The target is a HemN C-terminal domain-containing protein from Vibrio, possibly a single domain of it: MQSNLCLQLHSSLHMDSLTLLRYLTLQPMGICHFAEIQSSITDYLSHPIDKVLNTLQSSDCIHLKENRIALTDFGLDFVEMNNYT

The starting binder is a 124-residue nanobody: QVQLQESGGGLVQTGGSLRLSCKASGRTDGIRMMAWSRQAPGKQREFVASISIESGSKYYSGSVKGRFTVSRDNAKETVYLQMNDLKPEDSAVYYCAAIVRESIGGGIKRQKYWGRGTQVTVSS

This is the structural model for those sequences.
């Protein structure tokens, strides 16, 4: 009963990843603090933010260092690849 | 300019396998990422998998993770999609895409190129 029958929009891990990456494209130098992204974006994700971040880091789309998240050139390539306009 | 040519599509039974190929030609030295997307009738085109040409880093959509593998040849001109344990919902036209980066005056310009697509049909 939790599939599409409830007329809910379900964000796949791929879509959550794009949501986070697109948020980073709007930040100065593509960088933000963990606390900032957690407060700004978690409510728009269907998956735990830690899972999304780990997926993106393992795919080389972001760098995680100390308390900062930085968009990589590969992450920018990935965002552009997924812009279907 | 970059041209992309897909091959390897066809008809296969549920549980079967197919291997798609995408050959890039033209000015390929700027290609940084190649990817596979697919579009089923009446649905929007959706991302399947990508590979960084320089590093080999890979990304998969959740719907294909564990069943599909993206790879590239040593010359970095051809990308493959190995599709195993195929299901009827995998039926679609599969498109190859490439992101080409160009550095201009400290900025980066990205261009996206698409192939013509190859049909994959998975029968139940």
């Amino acid at each position: 009963m939790q599939s599409n029958l409830c007329l809910q929009l379900h964000s796949s891990l791929h879509m959550d990843s794009l949501t986070l990456l697109r948020y980073l494209t709007l930040q100065p130098m593509g960088i933000c603090h963990f606390a900032e992204i957690q407060s700004s974006i978690t409510d728009y994700l269907s998956h735990p933010i830690d899972k999304v971040l780990n997926t993106l880091q393992s795919s080389d789309c972001i760098h995680l260092k100390e308390n900062r998240i930085a968009l990589t050139d590969f992450g920018l390539d990935f965002v552009e690849m997924n812009n279907y306009t | 300019q970059v041209q992309l040519q897909e091959s390897g599509g066809g008809l296969v039974q549920t549980g079967g396998s197919l291997r798609l190929s995408c050959k890039a030609s033209g000015r390929t030295d700027g290609i940084r990422m190649m990817a596979w997307s697919r579009q089923a009738p009446g649905k929007q085109r959706e991302f399947v998998a990508s590979i960084s040409i320089e590093s080999g880093s890979k990304y998969y959509s959740g719907s294909v993770k564990g069943r599909f593998t993206v790879s590239r040849d040593n010359a970095k001109e051809t990308v493959y999609l190995q599709m195993n344990d195929l299901k009827p919902e995998d039926s679609a036209v599969y498109y190859c895409a490439a992101i080409v980066r160009e550095s201009i005056g400290g900025g980066i310009k990205r261009q996206k190129y698409w192939g013509r697509g190859t049909q994959v049909t998975v029968s139940s």

The site is mostly helical. It includes the target's Leu13, His14 and Ser17, a stretch from Thr55 to Asp60, and a helix that mixes acidic Asp73, Asp77 and Glu80 with hydrophobic Phe74, Leu76, Phe78 and Met81. Asn83 and Tyr84 lie just beyond it. Numbering is sequential along each chain, with no antibody scheme applied.

All structures and binding effects here are computed rather than measured, and they may be mistaken. Each variant adds one mutation to the incumbent, the best design so far.

## Lysine 109

Problem: The binder's Lys109, in CDR3, has no steady contact with the target. What happens to binding if we change lysine 109 to arginine?

Solution: Binding probably stays about level, and the starting design remains the incumbent. Arginine finds no steady partner either, as might be expected for a like-charged swap off the interface.

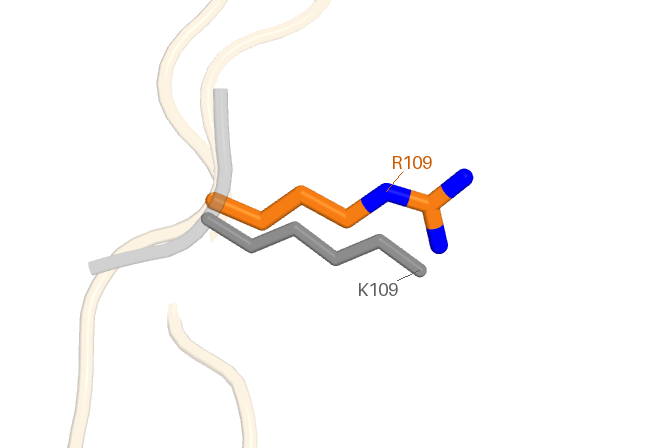
Lysine 109 to arginine, with the old side chain gray and the new one orange; target residues, blue in these close-ups, are too distant to appear. Here and below, any dashes link polar atoms that lie close in one sampled model; the discussion ignores those that don't recur across predictions.

## Lysine 112

Problem: Lys112, in CDR3, hydrogen-bonds to the backbone of the target's Glu80, Met81 and Asn83 and rests against Met81. What is the expected effect of lysine 112 to proline?

Solution: It is expected to diminish binding. Proline touches the target's Tyr84 but cannot donate hydrogen bonds. Lysine's amine probably suits the backbone carbonyls exposed at the helix end.

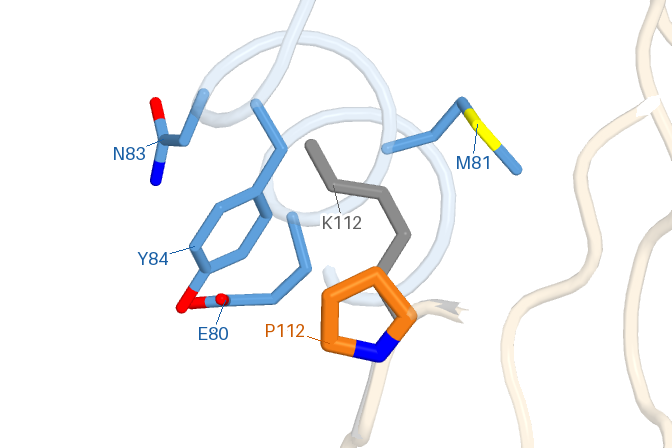
Lysine 112 to proline, beside the target's Glu80, Met81, Asn83 and Tyr84.

## Arginine 101

Problem: Arg101, in CDR3, forms salt bridges with the target's Asp73 and Asp77. Is there any binding penalty from arginine 101 to asparagine?

Solution: None to speak of is predicted, and no bonus either, so the incumbent stays. Asparagine makes no steady contact, but the binder's Arg32 now pairs with Asp77 and may compensate.

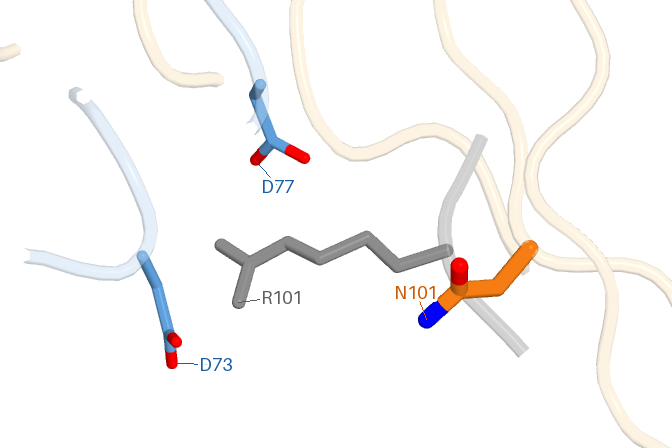
Arginine 101 to asparagine, with the target's Asp73 and Asp77.

## Lysine 112 again

Problem: Return to Lys112 and its hydrogen bonds to the target's backbone. Would lysine 112 to tyrosine improve on the incumbent?

Solution: No, it is a large predicted setback, and the binder has no reliable placement on the target. Like proline, tyrosine lacks the flexible, charged tip that seems to suit this spot, and its ring may also crowd it.

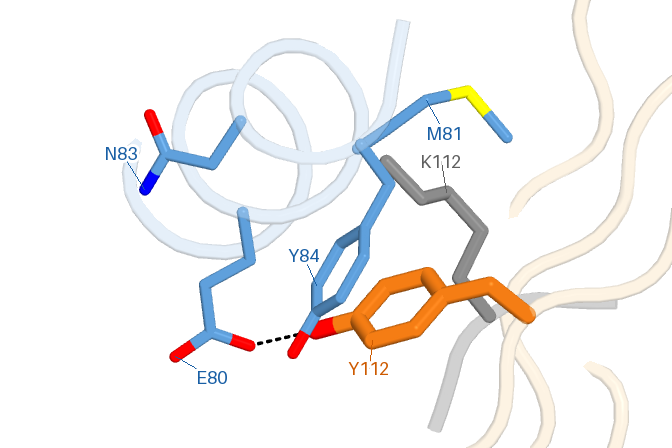
Lysine 112 to tyrosine, near the target's Glu80, Met81, Asn83 and Tyr84.

## Arginine 110

Problem: Arg110, in CDR3, makes salt bridges to the target's Asp73 and Asp77, hydrogen-bonds to the Asp73 backbone, and lies against Leu76, Asp77 and Glu80. With arginine 110 to tryptophan, does the variant bind less or more avidly?

Solution: Much less avidly, by prediction, and no dependable binding mode emerges. A bulky neutral ring is probably a poor substitute for a positive charge among three acidic residues.

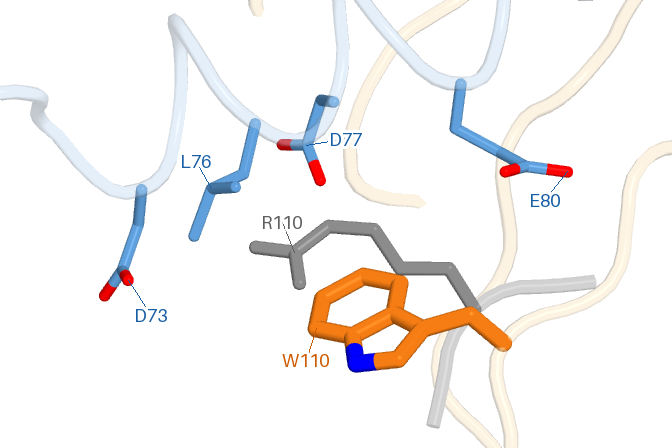
Arginine 110 to tryptophan, laid onto the earlier design's pose, with the target's Asp73, Leu76, Asp77 and Glu80.

## Methionine 33

Problem: Met33, in CDR1, nestles against the target's Phe74, Asp77, Phe78 and Met81. Gain, loss or no change from methionine 33 to lysine?

Solution: A large predicted loss, with the binder's position left uncertain. Asp77 might look like a partner for lysine, but the other three neighbours are hydrophobic, and burying a charge among them is likely costly.

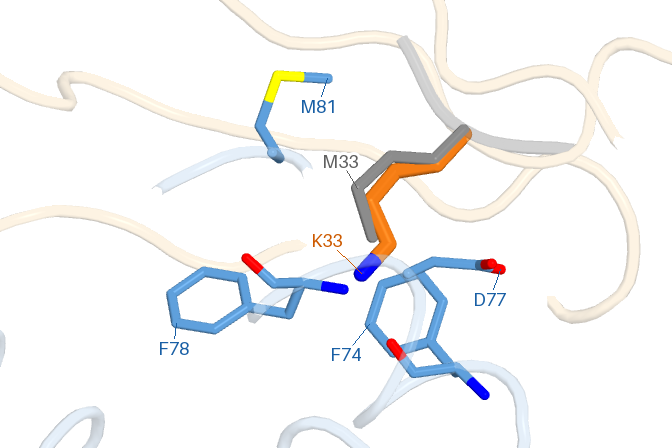
Methionine 33 to lysine, overlaid on the earlier design's pose, with the target's Phe74, Asp77, Phe78 and Met81.

## Serine 55

Problem: Ser55, in CDR2, only grazes the target's Asp60. What happens to binding when the binder carries serine 55 to arginine?

Solution: Binding probably improves, and this variant becomes the incumbent. Arginine forms a salt bridge with Asp60 and touches Phe74, while the binder's Tyr59 gains a hydrogen bond to the backbone of the target's Leu13. The longer, positive side chain seems to engage an acid that serine left largely unused.

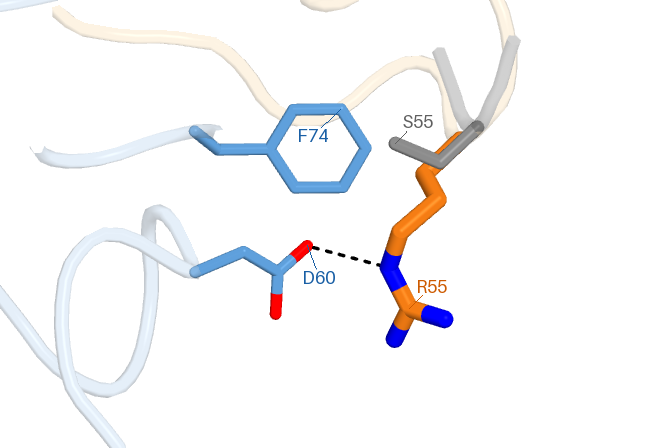
Serine 55 to arginine, with the target's Asp60 and Phe74.

## Alanine 97

Problem: Ala97, at the base of CDR3, sits against the target's Met81. What should we expect from alanine 97 to lysine?

Solution: It is expected to weaken binding. Lysine keeps the Met81 contact and adds a hydrogen bond to its backbone, but the binder's Arg101 loses its salt bridge to Asp77, and Ser37 and Arg45 release the target's Tyr84. Accommodating the long side chain may cost more than the new bond returns.

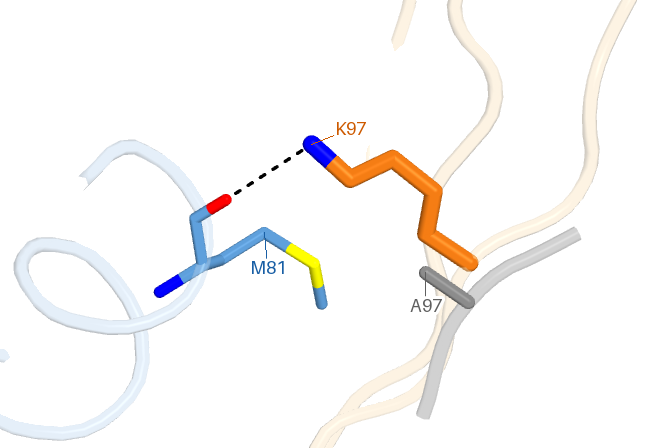
Alanine 97 to lysine, next to the target's Met81.

## Lysine 58

Problem: Lys58, in CDR2, only brushes the target's Ser59. Does lysine 58 to threonine carry a binding penalty?

Solution: None; it is a predicted bonus, and threonine joins Arg55 in the incumbent. Its own contact is just as faint, so the benefit is probably indirect. The binder's Ser57 gains a hydrogen bond to the backbone of the target's Ser59, and framework Trp114 now meets Met81. Threonine may steady the local strand.

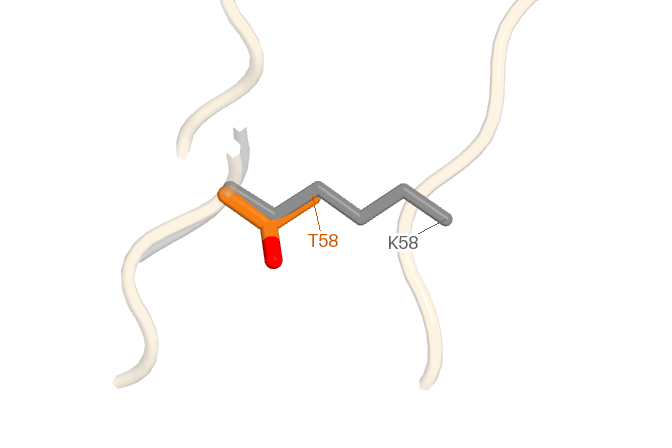
Lysine 58 to threonine, with no target residue near enough to draw.

## Arginine 101 again

Problem: The binder's Arg101 now leans on the target's Asp73 and pairs with Asp77. Would arginine 101 to methionine give us a better binder?

Solution: No, the prediction is a large setback. Methionine has no steady contact, and the binder's Met33 and Ser52 lose the target's Phe74. Yet asparagine also gave up the charge, with Arg32 stepping in both times, so the missing salt bridge cannot be the whole explanation. A hydrophobic group may suit this acidic edge less, or the changed background may matter.

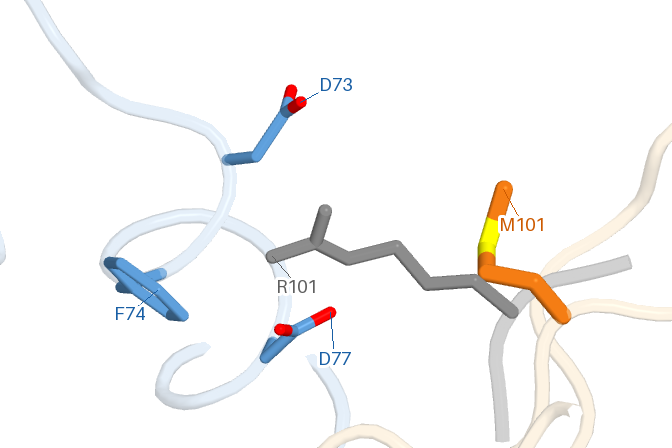
Arginine 101 to methionine, with the target's Asp73, Phe74 and Asp77.

## Tyrosine 59

Problem: The binder's Tyr59, in CDR2, contacts the target's His14, Ser17, Thr55, Ser59 and Phe78, and hydrogen-bonds to Ser17 and the Leu13 backbone. Does tyrosine 59 to valine make it bind less or more avidly?

Solution: Far less avidly, according to the model. Valine retains only Phe78, and the binder's Ser57 lets go of the target's Ser59. Valine is presumably too short to span the site, and it has no hydroxyl to offer.

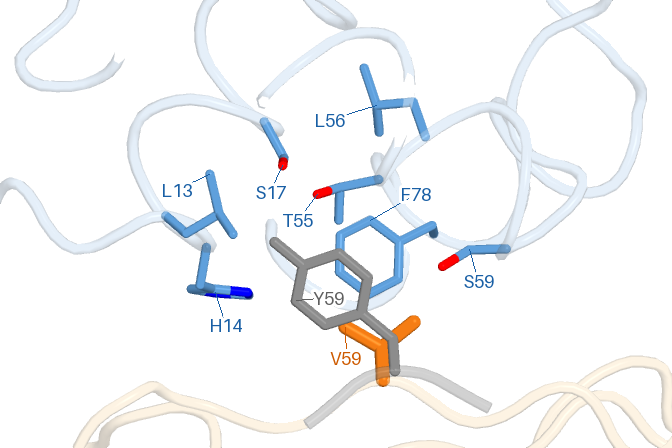
Tyrosine 59 to valine, among the target's Leu13, His14, Ser17, Thr55, Leu56, Ser59 and Phe78.

## Isoleucine 99

Problem: Ile99, in CDR3, lies against the target's Asp77, Glu80 and Met81. Is isoleucine 99 to aspartate a gain, a loss or neither?

Solution: A heavy computed loss, with no convincing arrangement of the complex. Aspartate removes hydrophobic cover from Met81 and is likely repelled by the two acids.

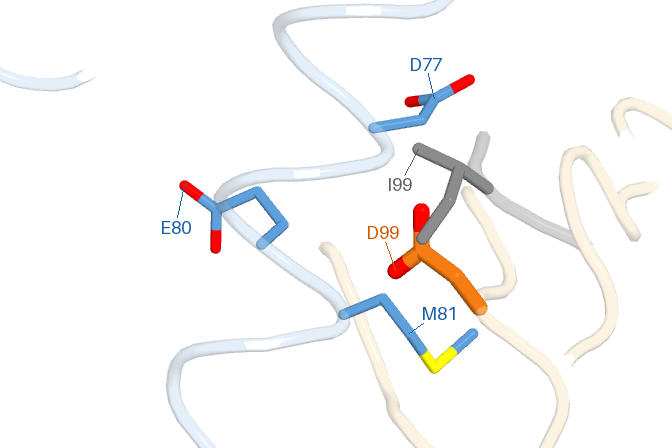
Isoleucine 99 to aspartate, with the target's Asp77, Glu80 and Met81.

## Arginine 55

Problem: The binder's Arg55 rests on the target's Asp60 and forms a salt bridge with it. What happens with arginine 55 to serine, now that Thr58 is present?

Solution: Binding probably deteriorates sharply. Serine does hydrogen-bond to Asp60, but the salt bridge goes, as does the bond from the binder's Ser57 to the target's Ser59 backbone. Arginine is thus favored with or without Thr58, plausibly for its charge and reach.

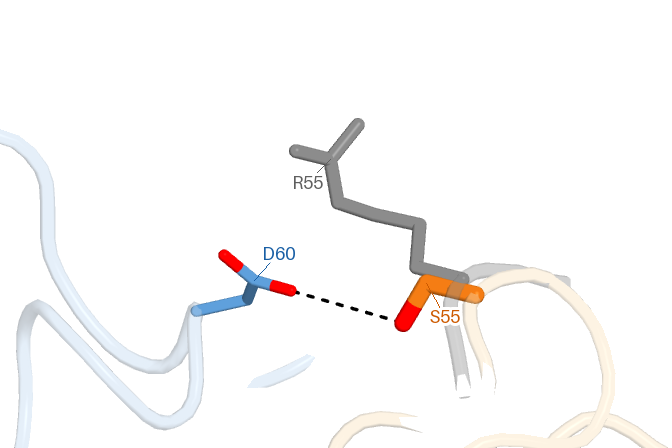
Arginine 55 to serine, beside the target's Asp60.

## Tyrosine 59 again

Problem: The binder's Tyr59 offers both a ring for packing and hydrogen bonds to the target's Leu13 and Ser17. What is the expected effect of tyrosine 59 to phenylalanine?

Solution: It is expected to diminish binding greatly. The ring still meets the target's His14, Ser17, Thr55 and Phe78, but both hydrogen bonds vanish, and the binder's Met33 and Ser52 slip off Phe74. Since only the hydroxyl is removed, that group appears to be an anchor.

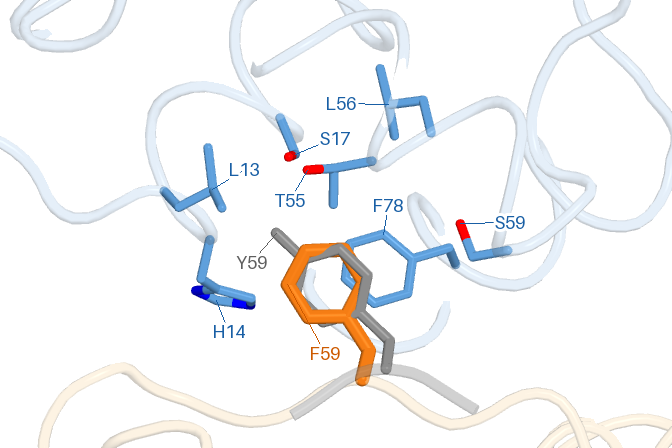
Tyrosine 59 to phenylalanine, among the target's Leu13, His14, Ser17, Thr55, Leu56, Ser59 and Phe78.

## Methionine 33 again

Problem: The binder's Met33 still covers the target's Phe74, Asp77, Phe78 and Met81. Any penalty from methionine 33 to leucine?

Solution: None; a bonus is predicted, and Leu33 enters the incumbent. Leucine touches the same residues, and the binder's Arg110 even loses its salt bridge to Asp73, so the contacts do not explain the gain. Unlike lysine, leucine keeps the patch hydrophobic, and it may fit with less flexibility than methionine.

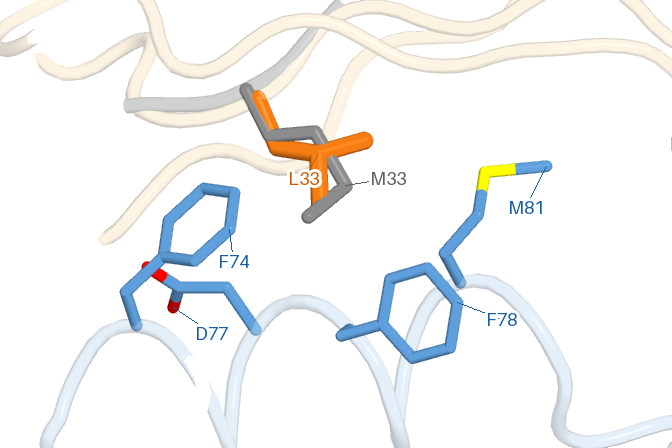
Methionine 33 to leucine, against the target's Phe74, Asp77, Phe78 and Met81.

## Serine 52

Problem: Ser52, in CDR2, touches the target's Phe74. Would swapping the incumbent for the serine 52 to methionine variant be an improvement?

Solution: No, it is a major predicted setback. Methionine also touches Phe74, but the binder's Leu33 loses that ring and Ser57 loses its bond to the target's Ser59 backbone. The larger side chain probably displaces its neighbours.

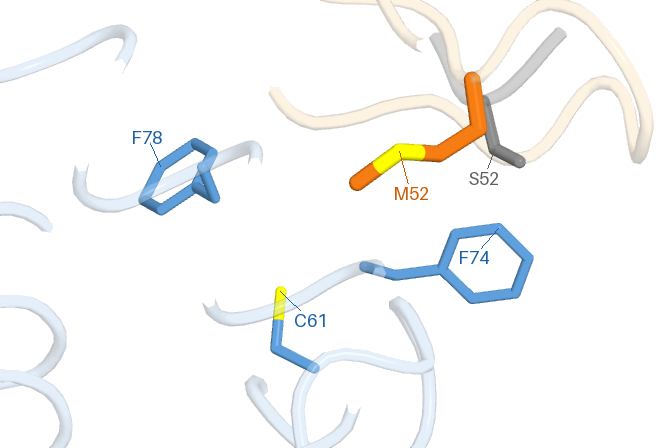
Serine 52 to methionine, with the target's Cys61, Phe74 and Phe78.

## What the target wants

The best design carries methionine 33 to leucine, serine 55 to arginine and lysine 58 to threonine. Its interface is modelled with confidence, and it is predicted to bind far better than the starting nanobody.

Its sequence is: QVQLQESGGGLVQTGGSLRLSCKASGRTDGIRLMAWSRQAPGKQREFVASISIERGSTYYSGSVKGRFTVSRDNAKETVYLQMNDLKPEDSAVYYCAAIVRESIGGGIKRQKYWGRGTQVTVSS

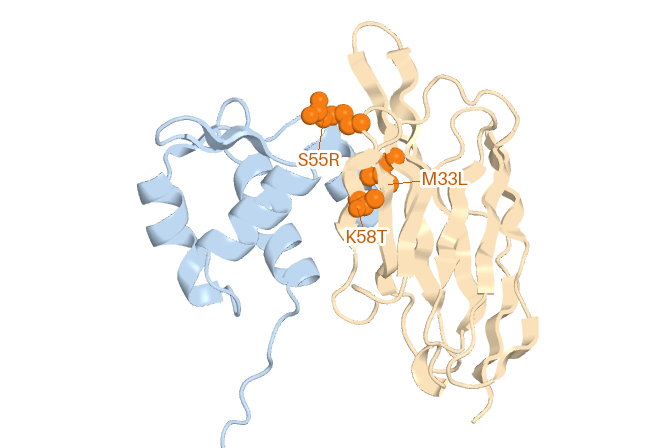
The whole final complex, with the target pale blue, the binder pale orange and the side chains that differ from the start as orange spheres.

The predictions favor a hydrophobic centre, with the binder's Leu33 on the target's Phe74, Phe78 and Met81, and Ile99 on Met81. Around it they favor long, positive binder side chains: Arg55 for Asp60, Arg110 for the acidic helix face around Asp77, and Lys112 for the backbone at the helix end. Arg101 is worth keeping, although asparagine is tolerated in the starting design.

On the binder's CDR2 side, the predictions call for Tyr59 with its hydroxyl, reaching the target's Leu13 and Ser17, and prefer threonine to lysine at 58. They advise against enlarging the small residues at 52 and 97, placing a charge at 33 or an acid at 99, using methionine at 101, or trading the charges at 110 and 112 for rings.